# Mutating a nanobody against a DnaA C-terminal domain-containing protein

The target was the chromosomal replication initiator DnaA C-terminal domain-containing protein from Pseudomonadota.

Target sequence: MKEYIFKQYTENICTHLGIESSDLFVKSREAGVVEARQLLFYLCHDKRQMKFTEIKSYADKVGLVQDVSNIAHAVHSFKAKVDKDPDLLHIIQKLNKIEH

Starting nanobody, numbered sequentially along the chain: QVQLVESGGGSVQAGGSLRLSCAASGKTSSNYVMGWFRQAPGKEREGVAALRLASGSTYYADSVKGRFTVSLDNAKNTVYLQMNSLKPEDTALYYCAAKGLSLSSLLRPESYDYWGQGTQVTVSA

All structures and binding effects here were predicted by computation, not measured.

## Step 1: Y59D + L101P + L103Y

When Y59D + L101P + L103Y was introduced into the starting nanobody, the initial working design, predicted binding declined sharply. In the binder's CDR3 loop, L101 had rested against target L17, I19, G32 and V33, and L103 against target L17, E35, L39, F78 and L88. Y59 in CDR2 had only grazed target H16. The variant could not be placed reliably, perhaps because proline restricted the loop or tyrosine crowded a largely hydrophobic site.

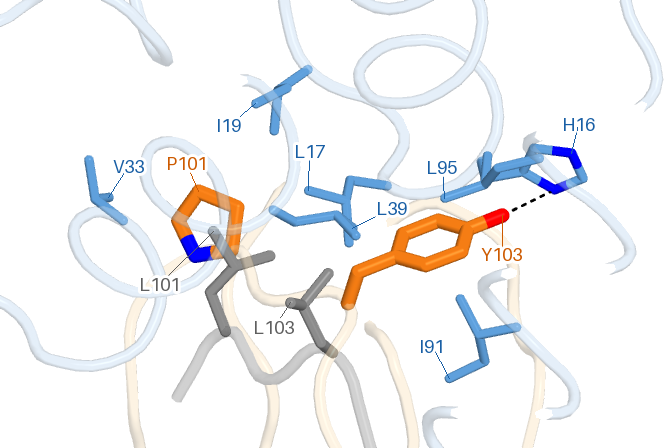
L103Y and L101P near target L17, I19, V33 and L39, with old side chains gray, new ones orange and target residues blue. Here and below, any dashes link polar atoms that lie close in one sampled model; the discussion ignores those that don't recur across predictions.

## Step 2: L101D + L103F

The status of L101D + L103F was a predicted affinity far below the working design's. No dependable binding position emerged. Aspartate put a charge where leucine had covered target L17 and I19, and phenylalanine added rigid bulk. Burying an unpaired charge is generally costly, but either mutation could have been responsible.

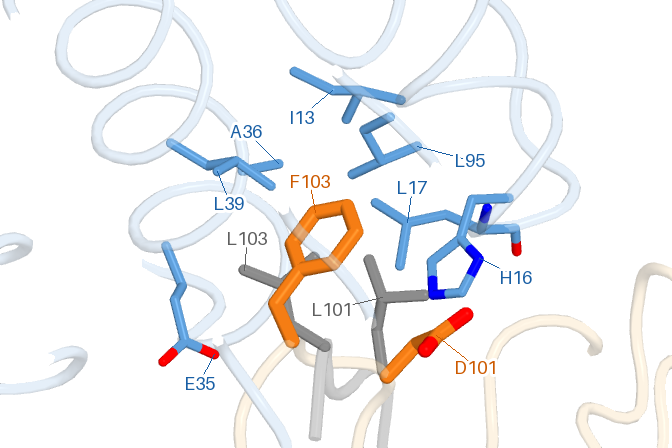
L103F and L101D near target L17, E35, A36 and L39.

## Step 3: L103I

The L103I variant was predicted to be about as good a binder as the working design, and was not adopted. Isoleucine still touched target E35, L39 and F78, exchanged L17 and L88 for I91, and made a backbone hydrogen bond to target H16. A hydrophobic side chain of equal size apparently served equally well.

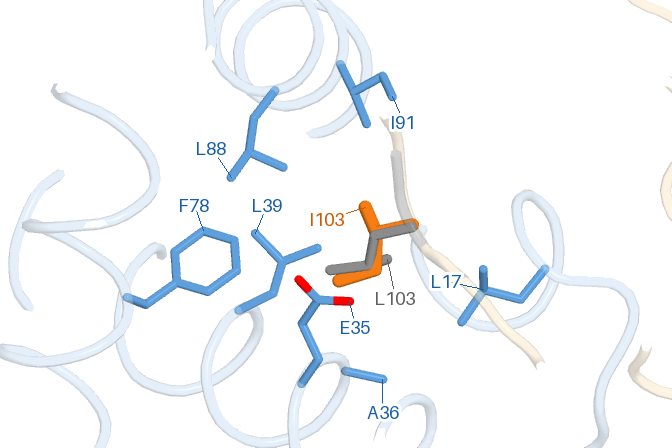
L103I among target L17, E35, L39, F78, L88 and I91.

## Step 4: R52T

With R52T, affinity for the target was expected to decrease greatly. R52 in CDR2 had both lain against target H16 and hydrogen-bonded to it, whereas the threonine variant had no convincing placement. This single mutation showed that the position mattered, possibly because a short side chain left the histidine uncovered.

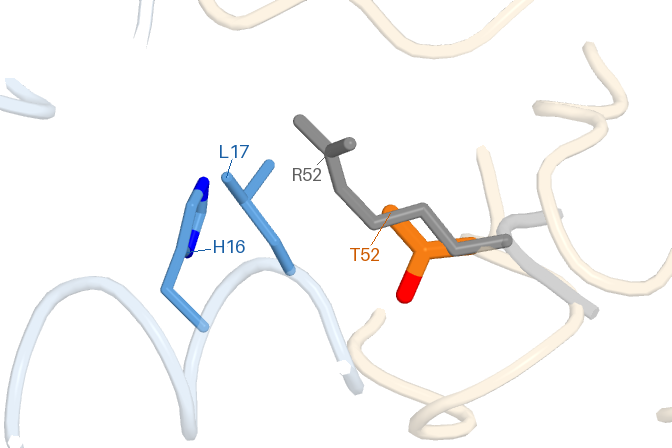
R52T beside target H16 and L17.

## Step 5: G100A + L103K

Incorporating G100A + L103K was predicted to reduce affinity severely. G100 in CDR3 had made no lasting target contact, although glycine can permit turns that alanine resists. Lysine brought a charge to the position facing target L39, F78 and L88. That seemed a likely cost, but the modelled complex was too uncertain to confirm it.

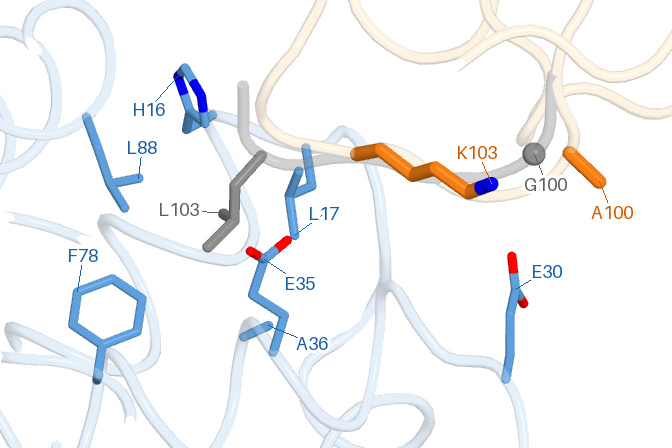
L103K and G100A, overlaid on the earlier design's pose, near target L17, E35, F78 and L88.

## Step 6: Y59W + L103R

Relative to the working design, Y59W + L103R made the computed interaction much weaker. No trustworthy arrangement was found. Arginine, like lysine, probably suited the hydrophobic surroundings of binder position 103 poorly, even with acidic target E35 nearby. Its effect could not be separated from that of the bulky tryptophan in CDR2.

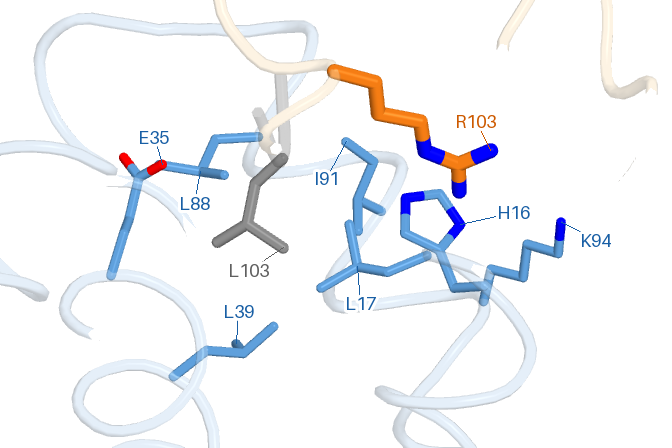
L103R, overlaid on the earlier design's pose, near target E35, L39, L88 and I91.

## Step 7: Y59L + L101F

When Y59L + L101F entered the working design, predicted binding fell steeply. Both new side chains were hydrophobic, yet the variant's placement was unresolved. The target surface around L17, I19, G32 and V33 may have fitted leucine better than a flat ring, though losing binder Y59 could also have contributed.

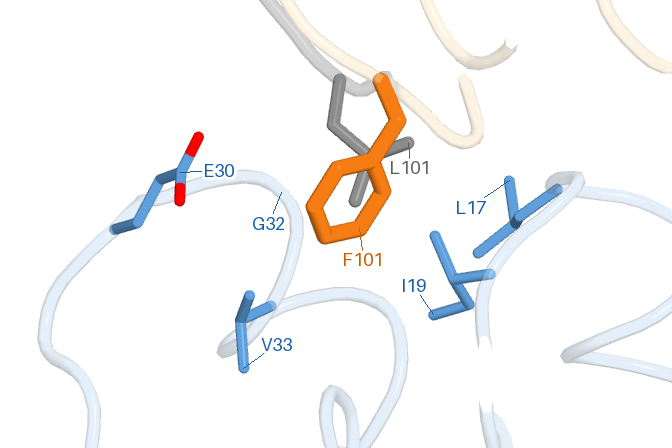
L101F near target L17, I19, G32 and V33.

## Step 8: Y59W + L103M + S104A

For Y59W + L103M + S104A, computed affinity was greatly diminished versus the working design. S104 in CDR3 had touched target L88 and hydrogen-bonded to D85, and alanine lacked its hydroxyl. Methionine made side chain 103 more flexible, while tryptophan enlarged position 59. Without a reliable complex, these possible costs could not be told apart.

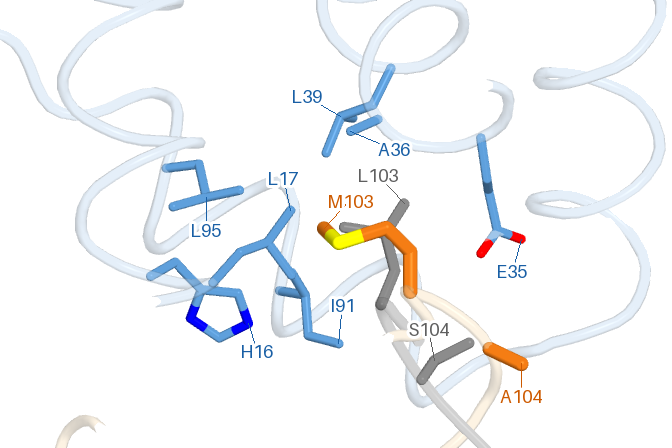
L103M and S104A near target L17, E35, L39 and I91.

## Step 9: R52K + L103Q + S104R

The R52K + L103Q + S104R variant was modelled as a far worse binder than the working design. Its contacts could not be assigned with confidence. Lysine kept the charge beside target H16 but lacked arginine's flat end group, glutamine made a hydrophobic position polar, and arginine replaced the small serine beside target D85.

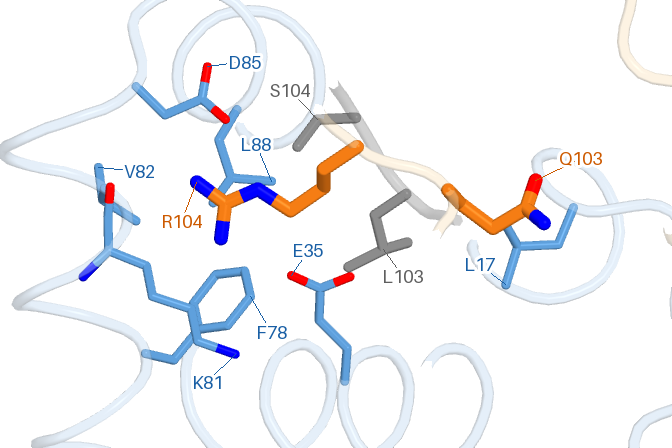
L103Q and S104R, overlaid on the earlier design's pose, near target E35, F78, D85 and L88.

## Step 10: A54V + G100A + L103V

With A54V + G100A + L103V, affinity was expected to decrease. A54 in CDR2 had sat against target G18. Valine added bulk there but shortened side chain 103, possibly underfilling its site, while G100A may have stiffened CDR3. The binding geometry was uncertain, leaving the cause open.

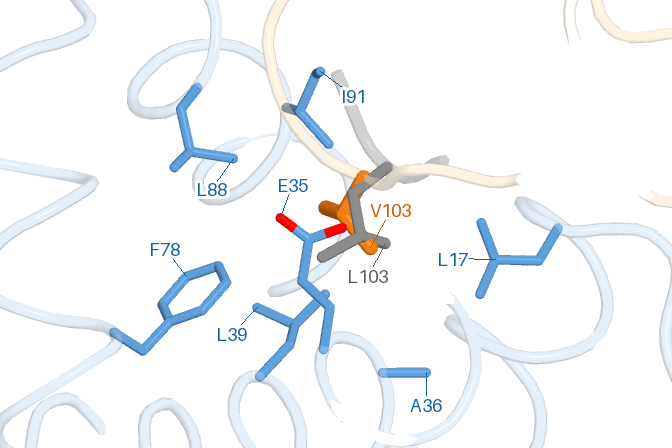
L103V among target L17, E35, L39, F78 and L88.

## Step 11: Y32R + R52L + L101T

Incorporating Y32R + R52L + L101T reduced predicted affinity drastically, so the starting nanobody remained the working design. Y32 in CDR1 had lacked a consistent target partner. The other mutations removed arginine's hydrogen-bonding group beside target H16 and put a small polar residue where leucine had met target L17 and I19. No credible pose emerged to show which mattered.

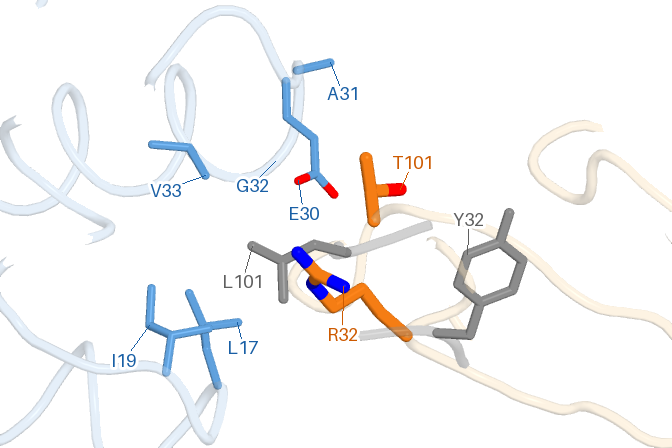
L101T and Y32R, overlaid on the earlier design's pose, near target L17, I19, E30 and V33.

## Step 12: R52F + A54V

Relative to the working design, R52F + A54V made the predicted interaction stronger, and both mutations were carried forward. F52 gave up the hydrogen bond to target H16 but lay against both H16 and L17, while V54 stayed on target G18. New hydrogen bonds reached the target backbone, from binder N31 to L17 and G18 and from binder S57 to H16.

These gains apparently outweighed binder L101 losing target G32 and binder L103 losing target F78 and L88. Neither mutation could be credited alone.

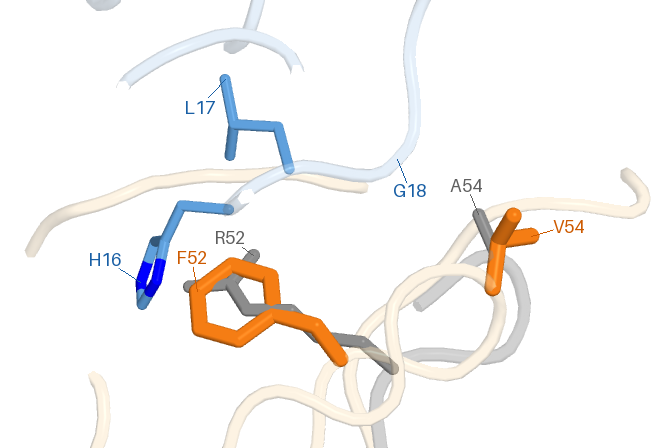
R52F and A54V beside target H16, L17 and G18.

## Step 13: F52L

When F52L was introduced into the new working design, predicted binding declined, and F52 stayed. Leucine touched target H16 and L17 just as phenylalanine had, so the contacts did not explain the difference. The ring may simply have covered them more fully.

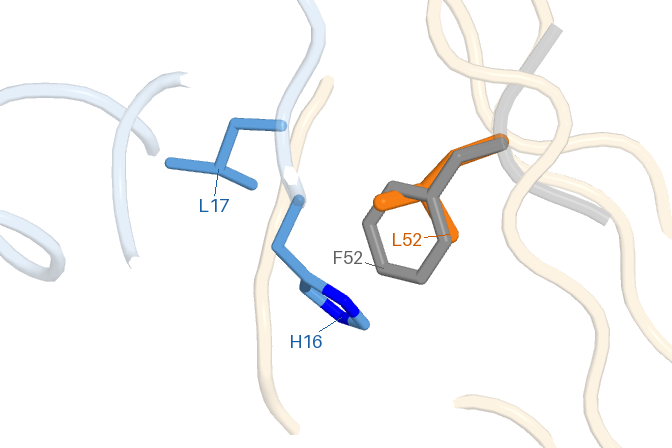
F52L beside target H16 and L17.

## Step 14: F52L + L103I + S105Y

For F52L + L103I + S105Y, computed affinity improved, and the variant became the working design. L52 remained on target H16 and L17. I103 kept leucine's contacts and added target A36 and I91. Y105 in CDR3 preserved a backbone hydrogen bond to target D85 and now also leaned on K81 and D85. Elsewhere, binder S55 gained target L17 and L101 regained target G32, while binder Y59 lost a hydrogen bond to target D87 and binder L106 left target I91.

Since F52L alone had been unfavorable, the gain presumably came from CDR3. Tyrosine's broad ring was a plausible source, but L103I, neutral earlier, might have helped in this setting.

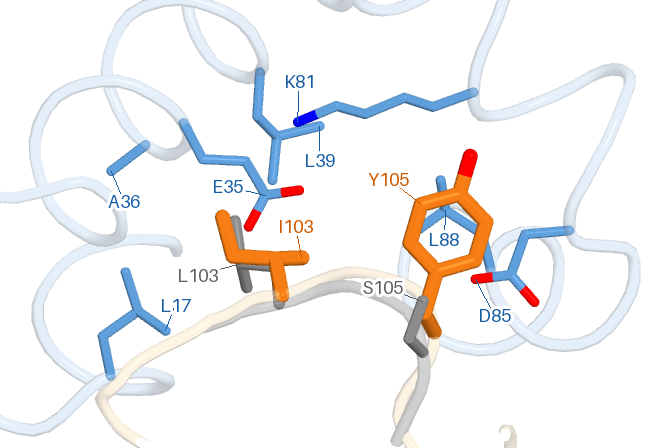
L103I and S105Y near target E35, A36, L39, K81 and D85.

## Step 15: S55I + I103V + Y105L

The S55I + I103V + Y105L variant was predicted to bind far worse than the working design. In CDR2, I55 touched target H16 but lost serine's hydrogen bond to its backbone. Binder S57 and N31 also lost bonds to the target backbone, and L52 left target L17. V103 exchanged target A36 and I91 for F78, and L105 did not reach target K81. Changes in both loops may have contributed.

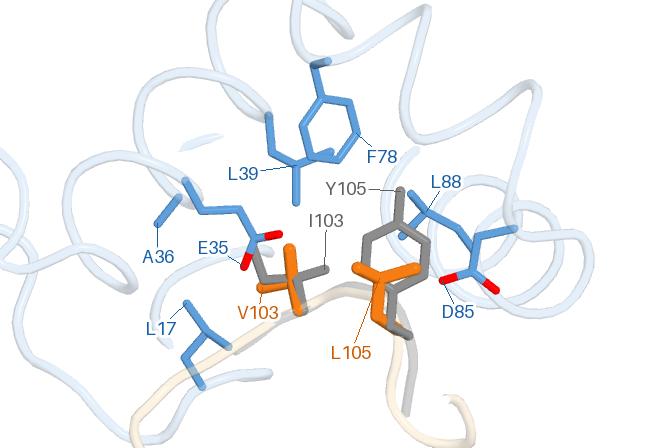
I103V and Y105L near target E35, A36, L39, F78 and D85.

## Step 16: Y59T

With Y59T, affinity was expected to increase, and the mutation joined the working design. Tyrosine had pressed against target I91, whereas threonine only brushed D87 and I91. Binder L101 also lost target G32, and I103 lost target I91. These losses did not account for the improvement, although a smaller side chain might have eased crowding.

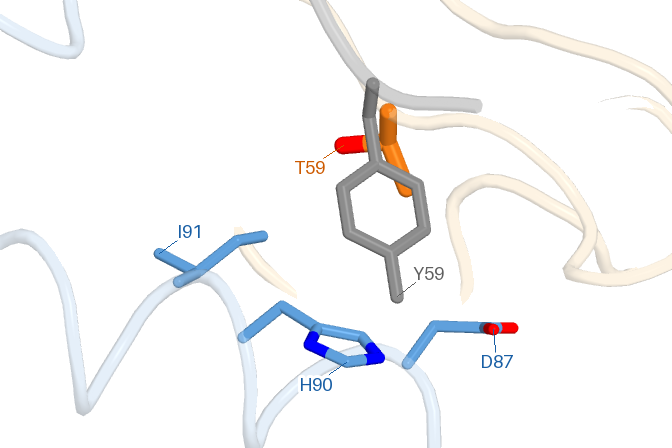
Y59T near target D87, H90 and I91.

## Step 17: S55R + S57E + Y105Q

Incorporating S55R + S57E + Y105Q cut predicted affinity heavily. R55 touched target T15 and H16, and E57 stayed against H16 while forming a salt bridge with target K94. However, both serines' hydrogen bonds to H16 disappeared, as did bonds from binder N31 and R108 to the backbone of target L17 and K84, respectively. Q105 kept only its backbone bond to target D85. The salt bridge apparently could not repay these losses.

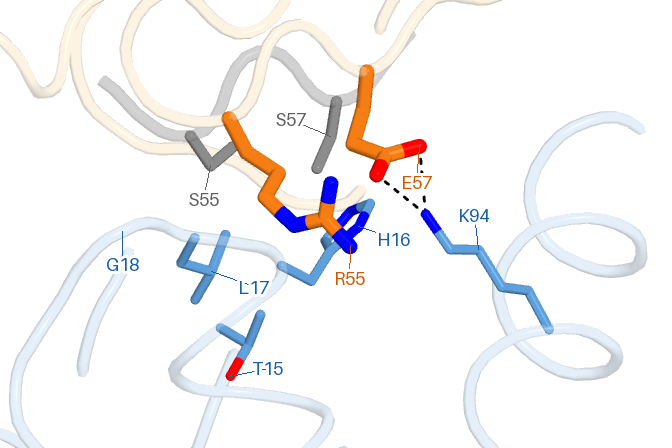
S55R and S57E near target T15, H16, L17 and K94.

## Step 18: S55I + S102N

Relative to the working design, S55I + S102N made the modelled interaction much weaker. I55 lay against target H16 and L17, but neither it nor binder S57 bonded to the H16 backbone, and binder L52 lost both target residues. Position 102 in CDR3 made only glancing contact before and after. Although I103 gained target L88 and I91, the disturbance in CDR2 probably counted for more.

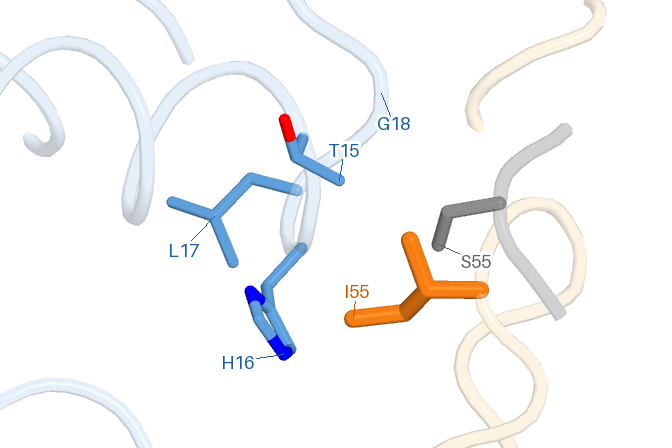
S55I beside target T15, H16, L17 and G18.

## The final design and what the target wanted

The best design came from step 16 and carried R52L + A54V + Y59T + L103I + S105Y. It was predicted to bind far better than the starting nanobody, with a confidently modelled interface.

Final sequence: QVQLVESGGGSVQAGGSLRLSCAASGKTSSNYVMGWFRQAPGKEREGVAALLLVSGSTTYADSVKGRFTVSLDNAKNTVYLQMNSLKPEDTALYYCAAKGLSISYLLRPESYDYWGQGTQVTVSA

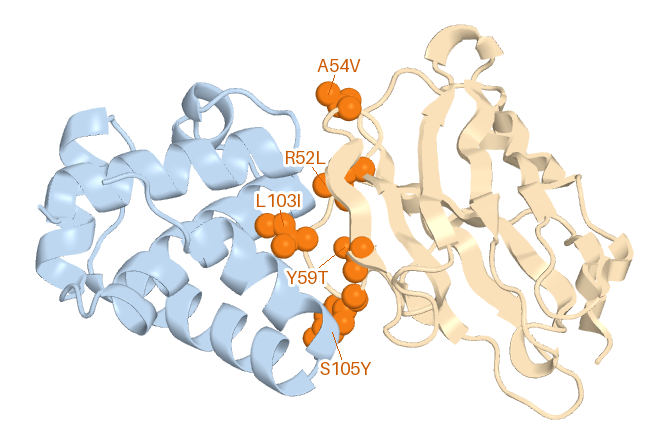
The whole final complex, with the target pale blue, the binder pale orange and side chains that differ from the start as orange spheres.

The predictions favored a CDR2 that covered target H16, L17 and G18, with a sizeable hydrophobic residue at 52 alongside valine at 54. Phenylalanine outranked leucine at 52 in their only direct comparison. Binder S55, S57 and N31 supplied hydrogen bonds to this stretch of target backbone, and threonine was preferred to tyrosine at binder position 59.

In CDR3, they favored leucine at 101 against target L17, leucine or isoleucine at 103 against target L17, E35 and L39, and tyrosine at 105 against target K81 and D85. Binder S104 was retained, finally bonding to target E35 and touching L88. Binder K65, L107 and R108 completed the interface at target H90, D87 and K84, respectively.

The predictions argued against threonine at 52. They also disfavored variants with charged, polar or aromatic residues at 103, or with replacements for L101, S55, S57 or S104, although those changes were only tried in combination. Overall, they favored closely fitting hydrophobic side chains beside small polar ones that could reach the target backbone.